# Tuning an antibody against a thiamine-binding domain protein

The starting design is an antibody Fv modelled against a thiamine-binding protein domain-containing protein from Verrucomicrobiota.

Target: MEKTDPLISLQVSVYALDGNVREAVHCYLDALDASGLARDTGTMSTVVWGEADEVWDGLRKAYEAVAAKHKVVVNVGMSNIAPLPARASGQRE

Starting design: VH: DVQLQESGPSLVKPSQTLSLTCSVTGDSIDRYMWSWIRKFPGNRLEYMGFVGNKDYNGYNPSLKSRISITRDTSKNQYYLDLNSVTTEDTATYYCANYSLGYWGQGTLVTVSA VL: DIVLTQSPATLSVTPGNSVSLSCRASQSIGDRLHWYQQKSHESPRLLIKYAKNLISGIPSRFSGSGSGTDFTLSINSVETEDFGMYFCQQRIDKILTFGGGTKLEIK

Here is the predicted structure of the unmutated complex.
């Protein structure tokens, strides 16, 4: 699997238990961006998608970054059949 | 085991369109994103672009007015079209998955009058 | 627009000696750098993912280090099969780019 890397989509929610919700979420999102991951952040969750190895590595690093500063619960749903935000993924930023 | 094989012409005339096919075996192409890369004389590599699911693709800005990468899931193939070629497009063309862990064997395309 | 600069362009080495190949990014790319080997008449082969992670089946004499902008591929005790081209490749952007390559040749 190191040489093949199927598409995966994650729905990630970050819950701050130390009362610093906005800071925890921004720390998490910055770490995802630093990993080069495509994302679509909504009101209650972030959808992250791409090749599975890059997505898992980016998620792990984002968790480590936020957990170093905040008490959090991170909830992850994953799918191999709906890497959804293709329309939002154009390099339009 | 995913295997990739390039096919297409080895000689193309200037101003024409270079069209290549990558045939994929061992898995469905709709599970992955797919790349085209070329190697110029002098051993320089250039990433040309990728195609993913639906309309998710991206092209090297130096090529974006001339390049199209498409796929056909029913044939388990994806394609490179490079318009308006010049002798500077002479290169060995590779198909590969997006992680670049699997590569085709490469096909030399010469652009010459 | 991330540019990867590899140095030296050519590196001559006697088998048995160790070498280090440099890759420098024009801006920080974290650890989003991979290393490839390409021998004559072969397709590129992935050696290292994410700056440091050796691919299964690649000899342990290969190793990678660095993060941010400065990266190194090291080959401890070069063997004759190691001669060829080495490329670094960034993955922070969706449009990937390669360095110019380092040719490793026998001294």
């Amino acid at each position: 699997m190191e040489k093949t890397d199927p598409l995966i989509s994650l729905q990630v929610s970050v819950y701050a238990l130390d009362g610093n919700v906005r800071e925890a979420v921004h720390c998490y999102l910055d770490a995802l961006d630093a990993s080069g991951l495509a994302r679509d952040t909504g009101t209650m969750s972030t959808v992250v998608w791409g090749e599975a190895d890059e997505v898992w590595d980016g998620l792990r690093k984002a968790y480590e970054a936020v957990a170093a500063k905040h008490k959090v619960v991170v909830n992850v749903g994953m799918s191999n059949i709906a890497p959804l935000p293709a329309r939002a993924s154009g390099q339009r930023e | 085991d995913v295997q990739l094989q390039e096919s297409g012409p080895s000689l193309v005339k200037p101003s024409q369109t270079l069209s290549l096919t990558c045939s994929v075996t061992g898995d469905s192409i709709d599970r992955y994103m797919w790349s085209w890369i070329r190697k110029f004389p002098g051993n320089r590599l250039e990433y040309m672009g990728f195609v993913g699911n639906k309309d998710y693709n991206g092209y090297n800005p130096s090529l974006k007015s001339r390049i199209s990468i498409t796929r056909d899931t029913s044939k388990n193939q994806y394609y490179l079209d490079l318009n308006s070629v010049t002798t500077e497009d002479t290169a060995t063309y590779y198909c590969a998955n997006y992680s670049l862990g699997y590569w085709g064997q490469g096909t030399l395309v010469t652009v010459s009058a | 627009d991330i540019v990867l600069t590899q140095s030296p362009a050519t590196l001559s080495v006697t088998p048995g000696n160790s070498v280090s190949l440099s890759c420098r990014a024009s801006q920080s790319i974290g650890d989003r750098l991979h290393w490839y080997q390409q021998k004559s008449h072969e397709s590129p082969r992935l050696l290292i993912k994410y700056a440091k992670n050796l691919i299964s089946g690649i000899p342990s004499r290969f190793s990678g280090s660095g993060s941010g902008t400065d990266f190194t591929l090291s080959i401890n005790s070069v063997e004759t099969e190691d001669f060829g081209m080495y490329f670094c490749q960034q993955r922070i952007d969706k449009i990937l780019t390669f360095g110019g390559g380092t040719k490793l040749e026998i001294k």

Every structure and outcome here is a model's prediction, unverified by experiment. Numbering runs sequentially along each chain. H: and L: mark the antibody's heavy and light chains, and unprefixed residues are the target's.

The heavy chain lies along the target's N-terminal tail, with H:Tyr32 against Thr4, Asp5 and Pro6, while CDR-H3 reaches Glu51 on a strand. The light chain faces the helices, where L:Lys49, L:Arg91 and L:Arg32 form salt bridges with Asp53, Glu54 and Asp57, respectively. This design is the first lead.

## The light chain and the helical face

Benchmarked against the starting design, L:D93G ranks higher for predicted binding. The CDR-L3 aspartate had no steady contact, whereas glycine makes a backbone-to-backbone hydrogen bond with Ala34, perhaps helped by its flexibility. The pose shifts, bringing CDR-H2 onto Trp49 and costing L:Arg32 its salt bridge. The mutant becomes the current lead.

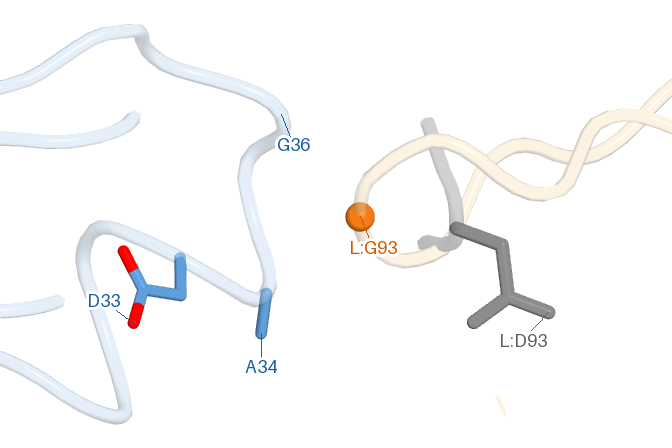
L:D93G near Asp33, Ala34 and Gly36, with the old binder laid onto the new pose (old side chain gray, new orange, target residues blue). These views use one predicted model apiece and draw its polar contacts as dashes; only those that persist from model to model count as bonds in the text.

H:G101N, L:K49N and L:Y50N together render the binder far less potent in the model, and are dropped. No reliable pose emerges. H:Gly101 had no steady partner, but L:Lys49 paired with Asp53 and L:Tyr50 rested on Asp57. Short, neutral asparagines may serve this acidic helix poorly.

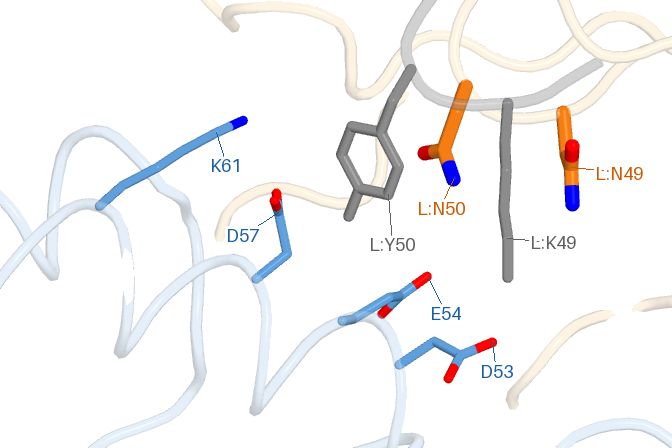
L:Y50N and L:K49N, with Asp53, Glu54, Asp57 and Lys61.

## The heavy chain and the N-terminal tail

H:Y32F with H:Y98R yields a tighter predicted binder, and both are kept. H:Phe32 covers Thr4, Asp5 and Pro6 as tyrosine did. In CDR-H3, H:Arg98 trades hydrogen bonds to Gly36 and Glu51 for a salt bridge with Glu51, a natural partner for a positive charge. The pose shifts, and H:Ser99 and H:Tyr102 gain hydrogen bonds to the tail.

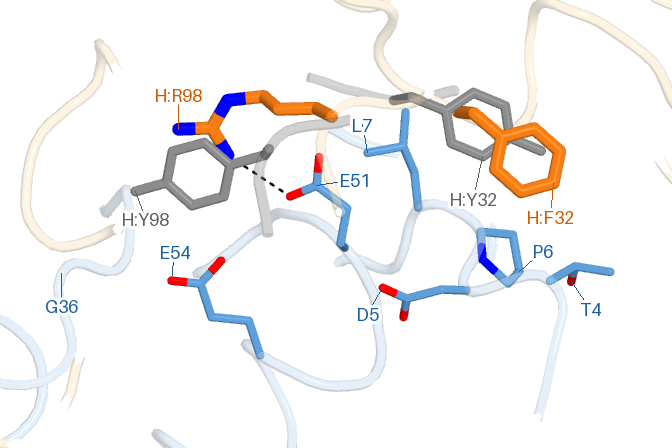
H:Y32F and H:Y98R, with Thr4 to Leu7, Gly36, Glu51 and Glu54.

Against the current lead, the mutant combining H:N53I, H:Y102L and L:Y50D ranks far lower for predicted binding. The model cannot place it reliably. The original residues touched Pro83, Thr4, and Asp53 and Asp57, respectively. An aspartate facing those two aspartates could be repelled, though any of the substitutions may contribute.

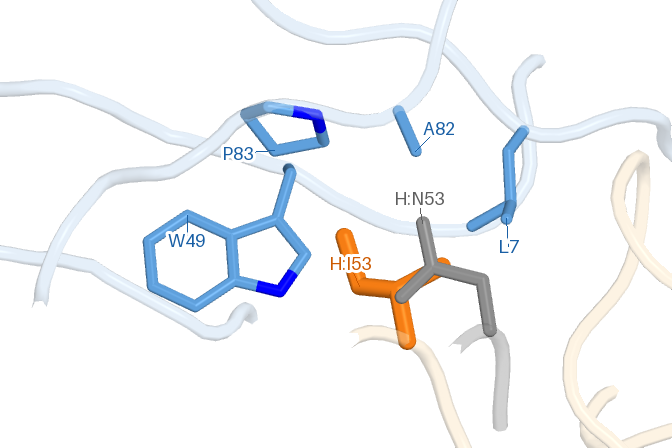
H:N53I, with Leu7, Trp49, Ala82 and Pro83.

The reversion H:F32Y renders the binder less potent in the model, so phenylalanine stays. Tyrosine still meets Asp5 and Pro6 but loses Thr4 as the pose shifts. Because this substitution comes alone, it suggests that the ring fits the tail better here without a hydroxyl.

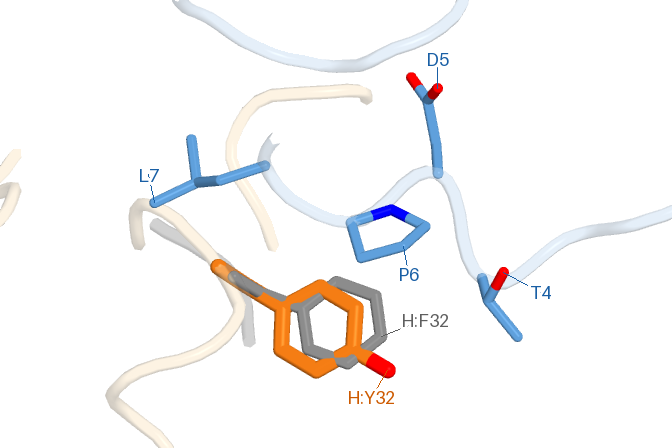
H:F32Y, with Thr4, Asp5, Pro6 and Leu7.

Applied together, H:G101K, H:Y102R and L:R91K yield a tighter predicted binder and become the current lead. Where glycine had no steady contact, H:Lys101 forms salt bridges with Glu2, Asp5 and Asp53. H:Arg102 lies against Met1 and Thr4, its hydrogen bond moving from the Thr4 backbone to that of Glu2. L:Lys91 keeps the bridge to Glu54 but gives up Glu51.

The pose shifts, H:Asp1 engages Lys3 and Thr4, and H:Arg98 loses its salt bridge. Positive charge in this acidic cluster is a plausible source of the gain, though the substitutions are not separated.

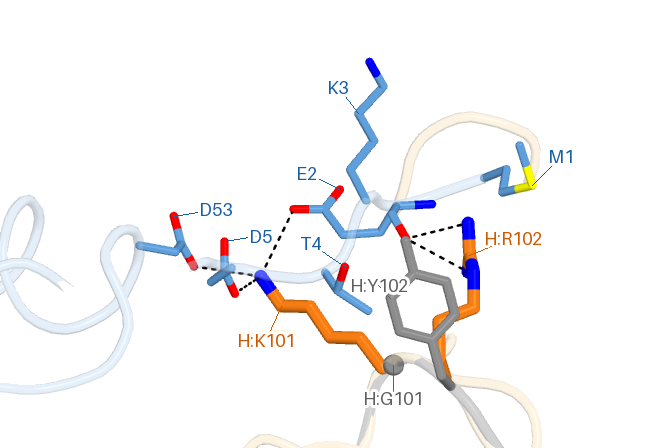
H:Y102R and H:G101K, with Met1 to Asp5 and Asp53.

## The hydrophobic patch around Trp49

Compared with the current lead, H:M33H with H:Y56M ranks far lower for predicted binding. H:Met33 in CDR-H1 touched Leu7, Gly50 and Leu84, and H:Tyr56 in CDR-H2 touched Trp49 and Leu84. The mutant binds in a different pose, with histidine at Gly36 to Ala38 and methionine at Asp33. The original pair seems to anchor the antibody on this nonpolar patch.

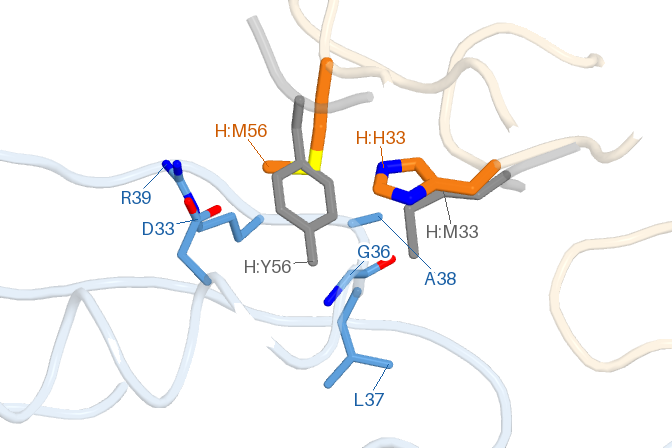
H:Y56M and H:M33H near Asp33 and Gly36 to Arg39, with the old binder laid onto the new pose.

H:G52L makes the binder less potent in the prediction and is set aside. Glycine only grazed Leu84. Leucine reaches Leu7, but neighbouring H:Asn53 and H:Tyr56 both lose Leu84, suggesting that the added bulk crowds CDR-H2.

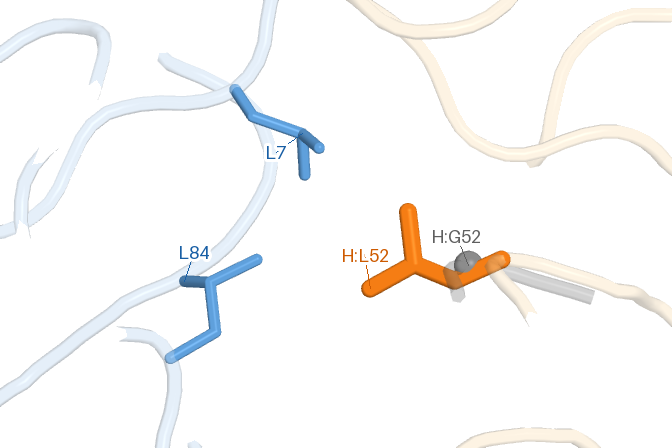
H:G52L, with Leu7 and Leu84.

## CDR-H3 and the surrounding loops

H:S99E with H:R102D yields a far looser predicted binder. No dependable pose is found. Serine hydrogen-bonded to Glu51 and arginine to the Glu2 backbone, so both new carboxylates would face acidic surroundings, where repulsion is likely.

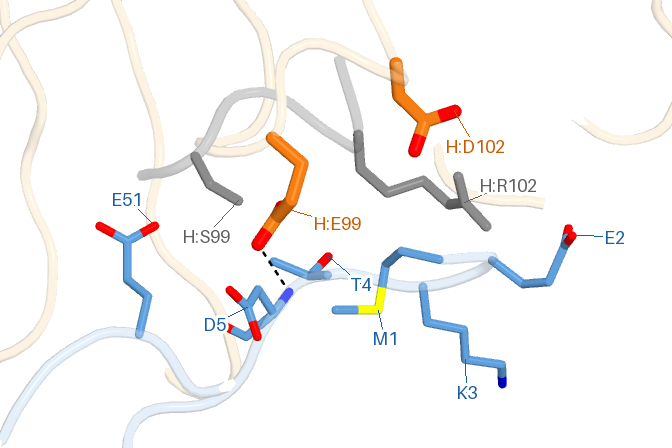
H:S99E and H:R102D, with Met1 to Asp5 and Glu51.

Benchmarked against the current lead, H:R102Y with L:I55L ranks far lower for predicted binding. Tyrosine hydrogen-bonds to the backbone of Lys3 and Thr4 but gives up Met1 and Glu2. In CDR-L2, leucine only brushes Glu2, which isoleucine sat against. As the pose shifts, H:Asp1 and H:Val2 lose contacts with Thr4, suggesting a poorer hold on the tail.

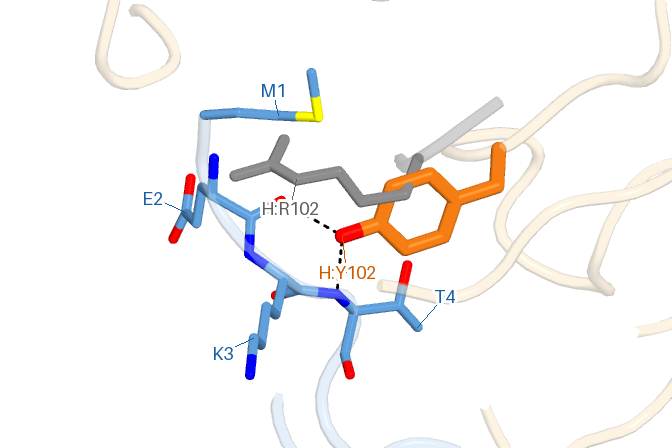
H:R102Y, with Met1, Glu2, Lys3 and Thr4.

L:R32K with L:K94G renders the binder far less potent in the model. In CDR-L1, lysine preserves the Asp57 salt bridge, which the lead has regained, but not the hydrogen bond to the Ser35 backbone. Glycine loses the contact with Glu93, and L:Tyr50 loses its hydrogen bond to Asp53. These modest changes do not clearly explain so large a drop.

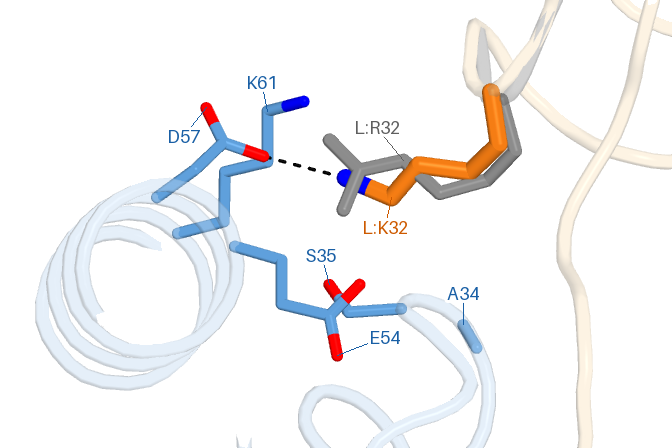
L:R32K, with Ala34, Ser35, Glu54, Asp57 and Lys61.

H:Y56Q, applied alone, yields a far looser predicted binder. The contacts with Trp49 and Leu84 vanish, and in a different pose glutamine hydrogen-bonds to Asp33 and the Leu37 backbone. Both mutants lacking this tyrosine relocate, which suggests that its ring helps fix the orientation.

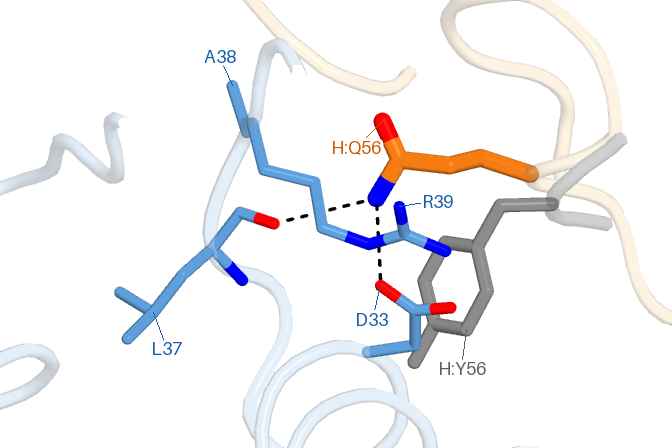
H:Y56Q near Asp33, Leu37, Ala38 and Arg39, with the old binder laid onto the new pose.

Against the current lead, H:N97S with H:R102Y ranks far lower for predicted binding. H:Asn97 touched Thr4 and hydrogen-bonded to Glu51, and serine, perhaps too short, does neither. Tyrosine hydrogen-bonds to the Lys3 backbone instead of Glu2, and H:Asp1 again loses its hold. H:Arg98 recovers its Glu51 salt bridge, evidently without compensating.

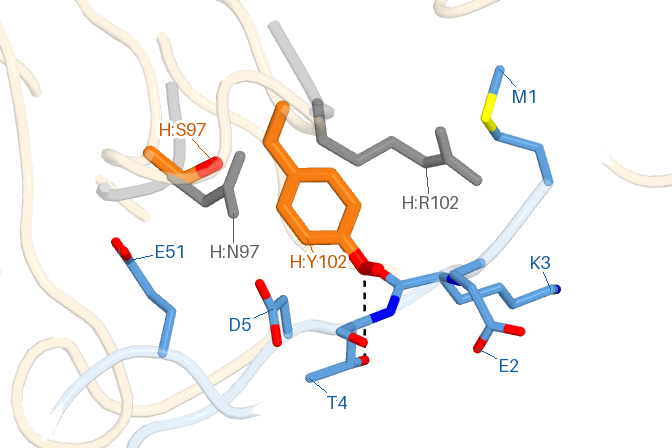
H:R102Y and H:N97S, with Met1 to Asp5 and Glu51.

H:N53H with L:R32N leaves the binder far less potent in the model. Histidine meets Ala82 in place of Leu84. The shorter, neutral L:Asn32 only skims the helices, losing the Ser35 hydrogen bond and Asp57 salt bridge. The shifted pose also takes H:Tyr56 off Leu84, so both chains may be affected.

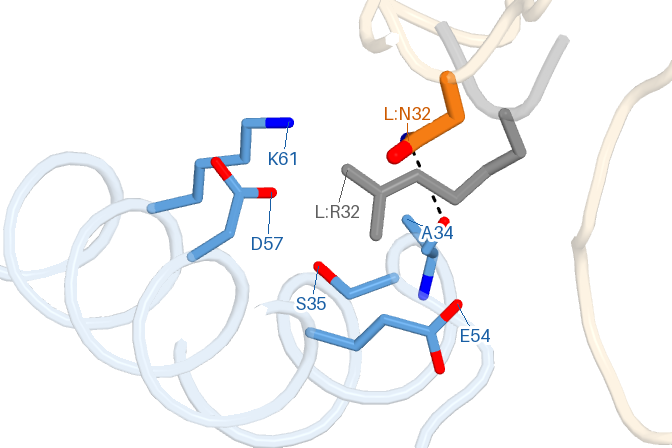
L:R32N, with Ala34, Ser35, Glu54, Asp57 and Lys61.

H:S99R by itself yields a far looser predicted binder. Serine hydrogen-bonded to Glu51, and with arginine the model settles on no trustworthy pose, despite the nearby acids. Since the glutamate-bearing mutant also fared badly, size may matter more here than charge.

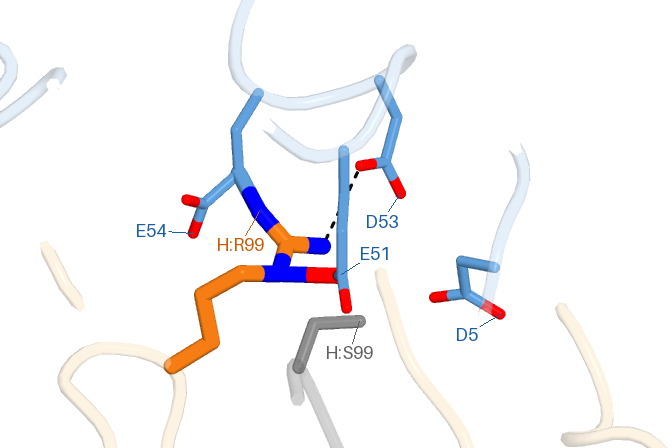
H:S99R, with Asp5, Glu51, Asp53 and Glu54.

## The C-terminal loop and the wider interface

Benchmarked against the current lead, H:D55S with L:I29T ranks higher for predicted binding, and both are carried forward. In CDR-H2, aspartate merely touched Ala86, while serine hydrogen-bonds to its backbone and also meets Arg87. L:Thr29 grazes Ala34, where isoleucine had no steady contact. H:Asn53 and H:Tyr56 gain Pro85, and L:Arg32 adds a hydrogen bond to Ser35. A closer fit to the C-terminal loop may outweigh the contacts lost at Leu84 and Glu51.

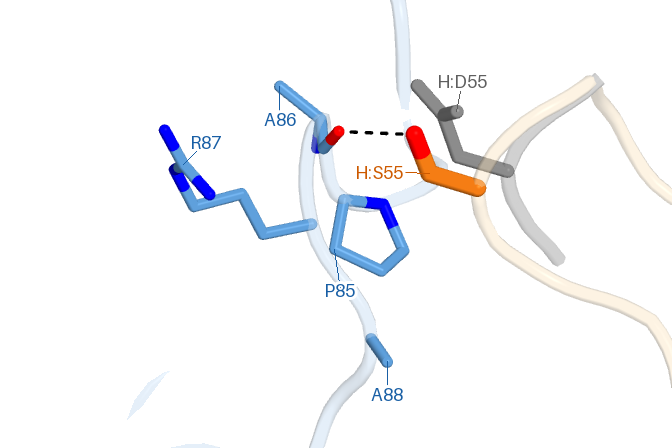
H:D55S, with Pro85, Ala86, Arg87 and Ala88.

H:K101G, H:R102Y and L:R32N together render the binder far less potent in the model, and are not kept. Glycine forfeits the salt bridges to Glu2, Asp5 and Asp53, tyrosine moves from Glu2 to Lys3 and Thr4, and asparagine loses Ser35 and Asp57. The pose shifts and H:Asp1 lets go of the tail. Stripping so much positive charge from an acidic interface probably explains the decline.

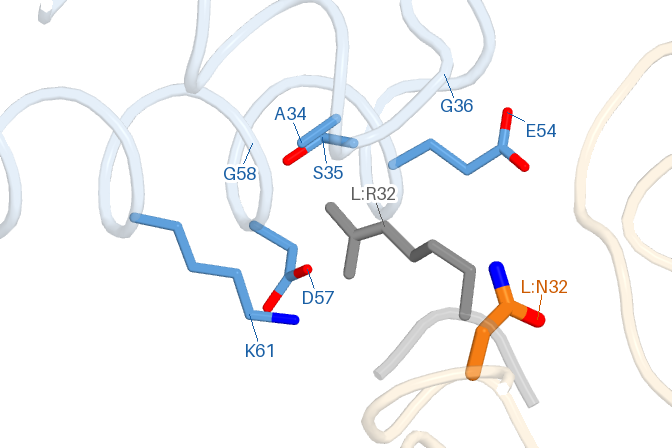
L:R32N, with Ala34 to Gly36, Glu54, Asp57, Gly58 and Lys61.

## What the target wants from a binder

The best design carries H:Y32F, H:D55S, H:Y98R, H:G101K, H:Y102R, L:I29T, L:R91K and L:D93G. Its interface is modelled confidently, and its predicted binding is far better than that of the starting design.

Final design: VH: DVQLQESGPSLVKPSQTLSLTCSVTGDSIDRFMWSWIRKFPGNRLEYMGFVGNKSYNGYNPSLKSRISITRDTSKNQYYLDLNSVTTEDTATYYCANRSLKRWGQGTLVTVSA VL: DIVLTQSPATLSVTPGNSVSLSCRASQSTGDRLHWYQQKSHESPRLLIKYAKNLISGIPSRFSGSGSGTDFTLSINSVETEDFGMYFCQQKIGKILTFGGGTKLEIK

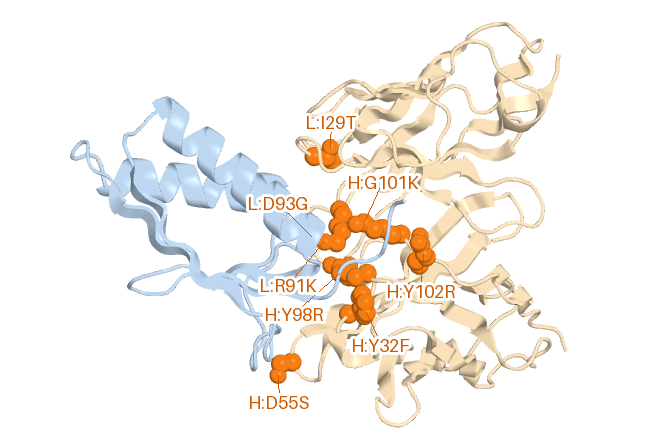
The whole final complex, with the target pale blue, the binder pale orange and side chains that differ from the start as orange spheres.

The predictions favor long, basic side chains along the acidic tail and helix: H:Lys101 for Glu2, Asp5 and Asp53, H:Arg102 for the Glu2 backbone, L:Lys49 for Glu2 and Asp53, L:Lys91 for Glu54, and L:Arg32 for Asp57 and Ser35. Support for these comes from combined substitutions, so their individual contributions remain uncertain.

Single substitutions make a clearer case for phenylalanine at H:32 against Thr4 to Pro6, tyrosine at H:56 against Trp49, serine at H:99 beside Glu51, and glycine at H:52 and L:93. The models also favor keeping H:Met33 on Leu7 and Leu84, H:Asn97 at Glu51 and L:Tyr50 on the helix, with small polar residues at H:53 and H:55 to meet the C-terminal loop's backbone.

They disfavor new carboxylates facing the acidic patch, loss of the ring at H:56, and bulk at H:52 or H:99, even when that bulk carries a complementary charge.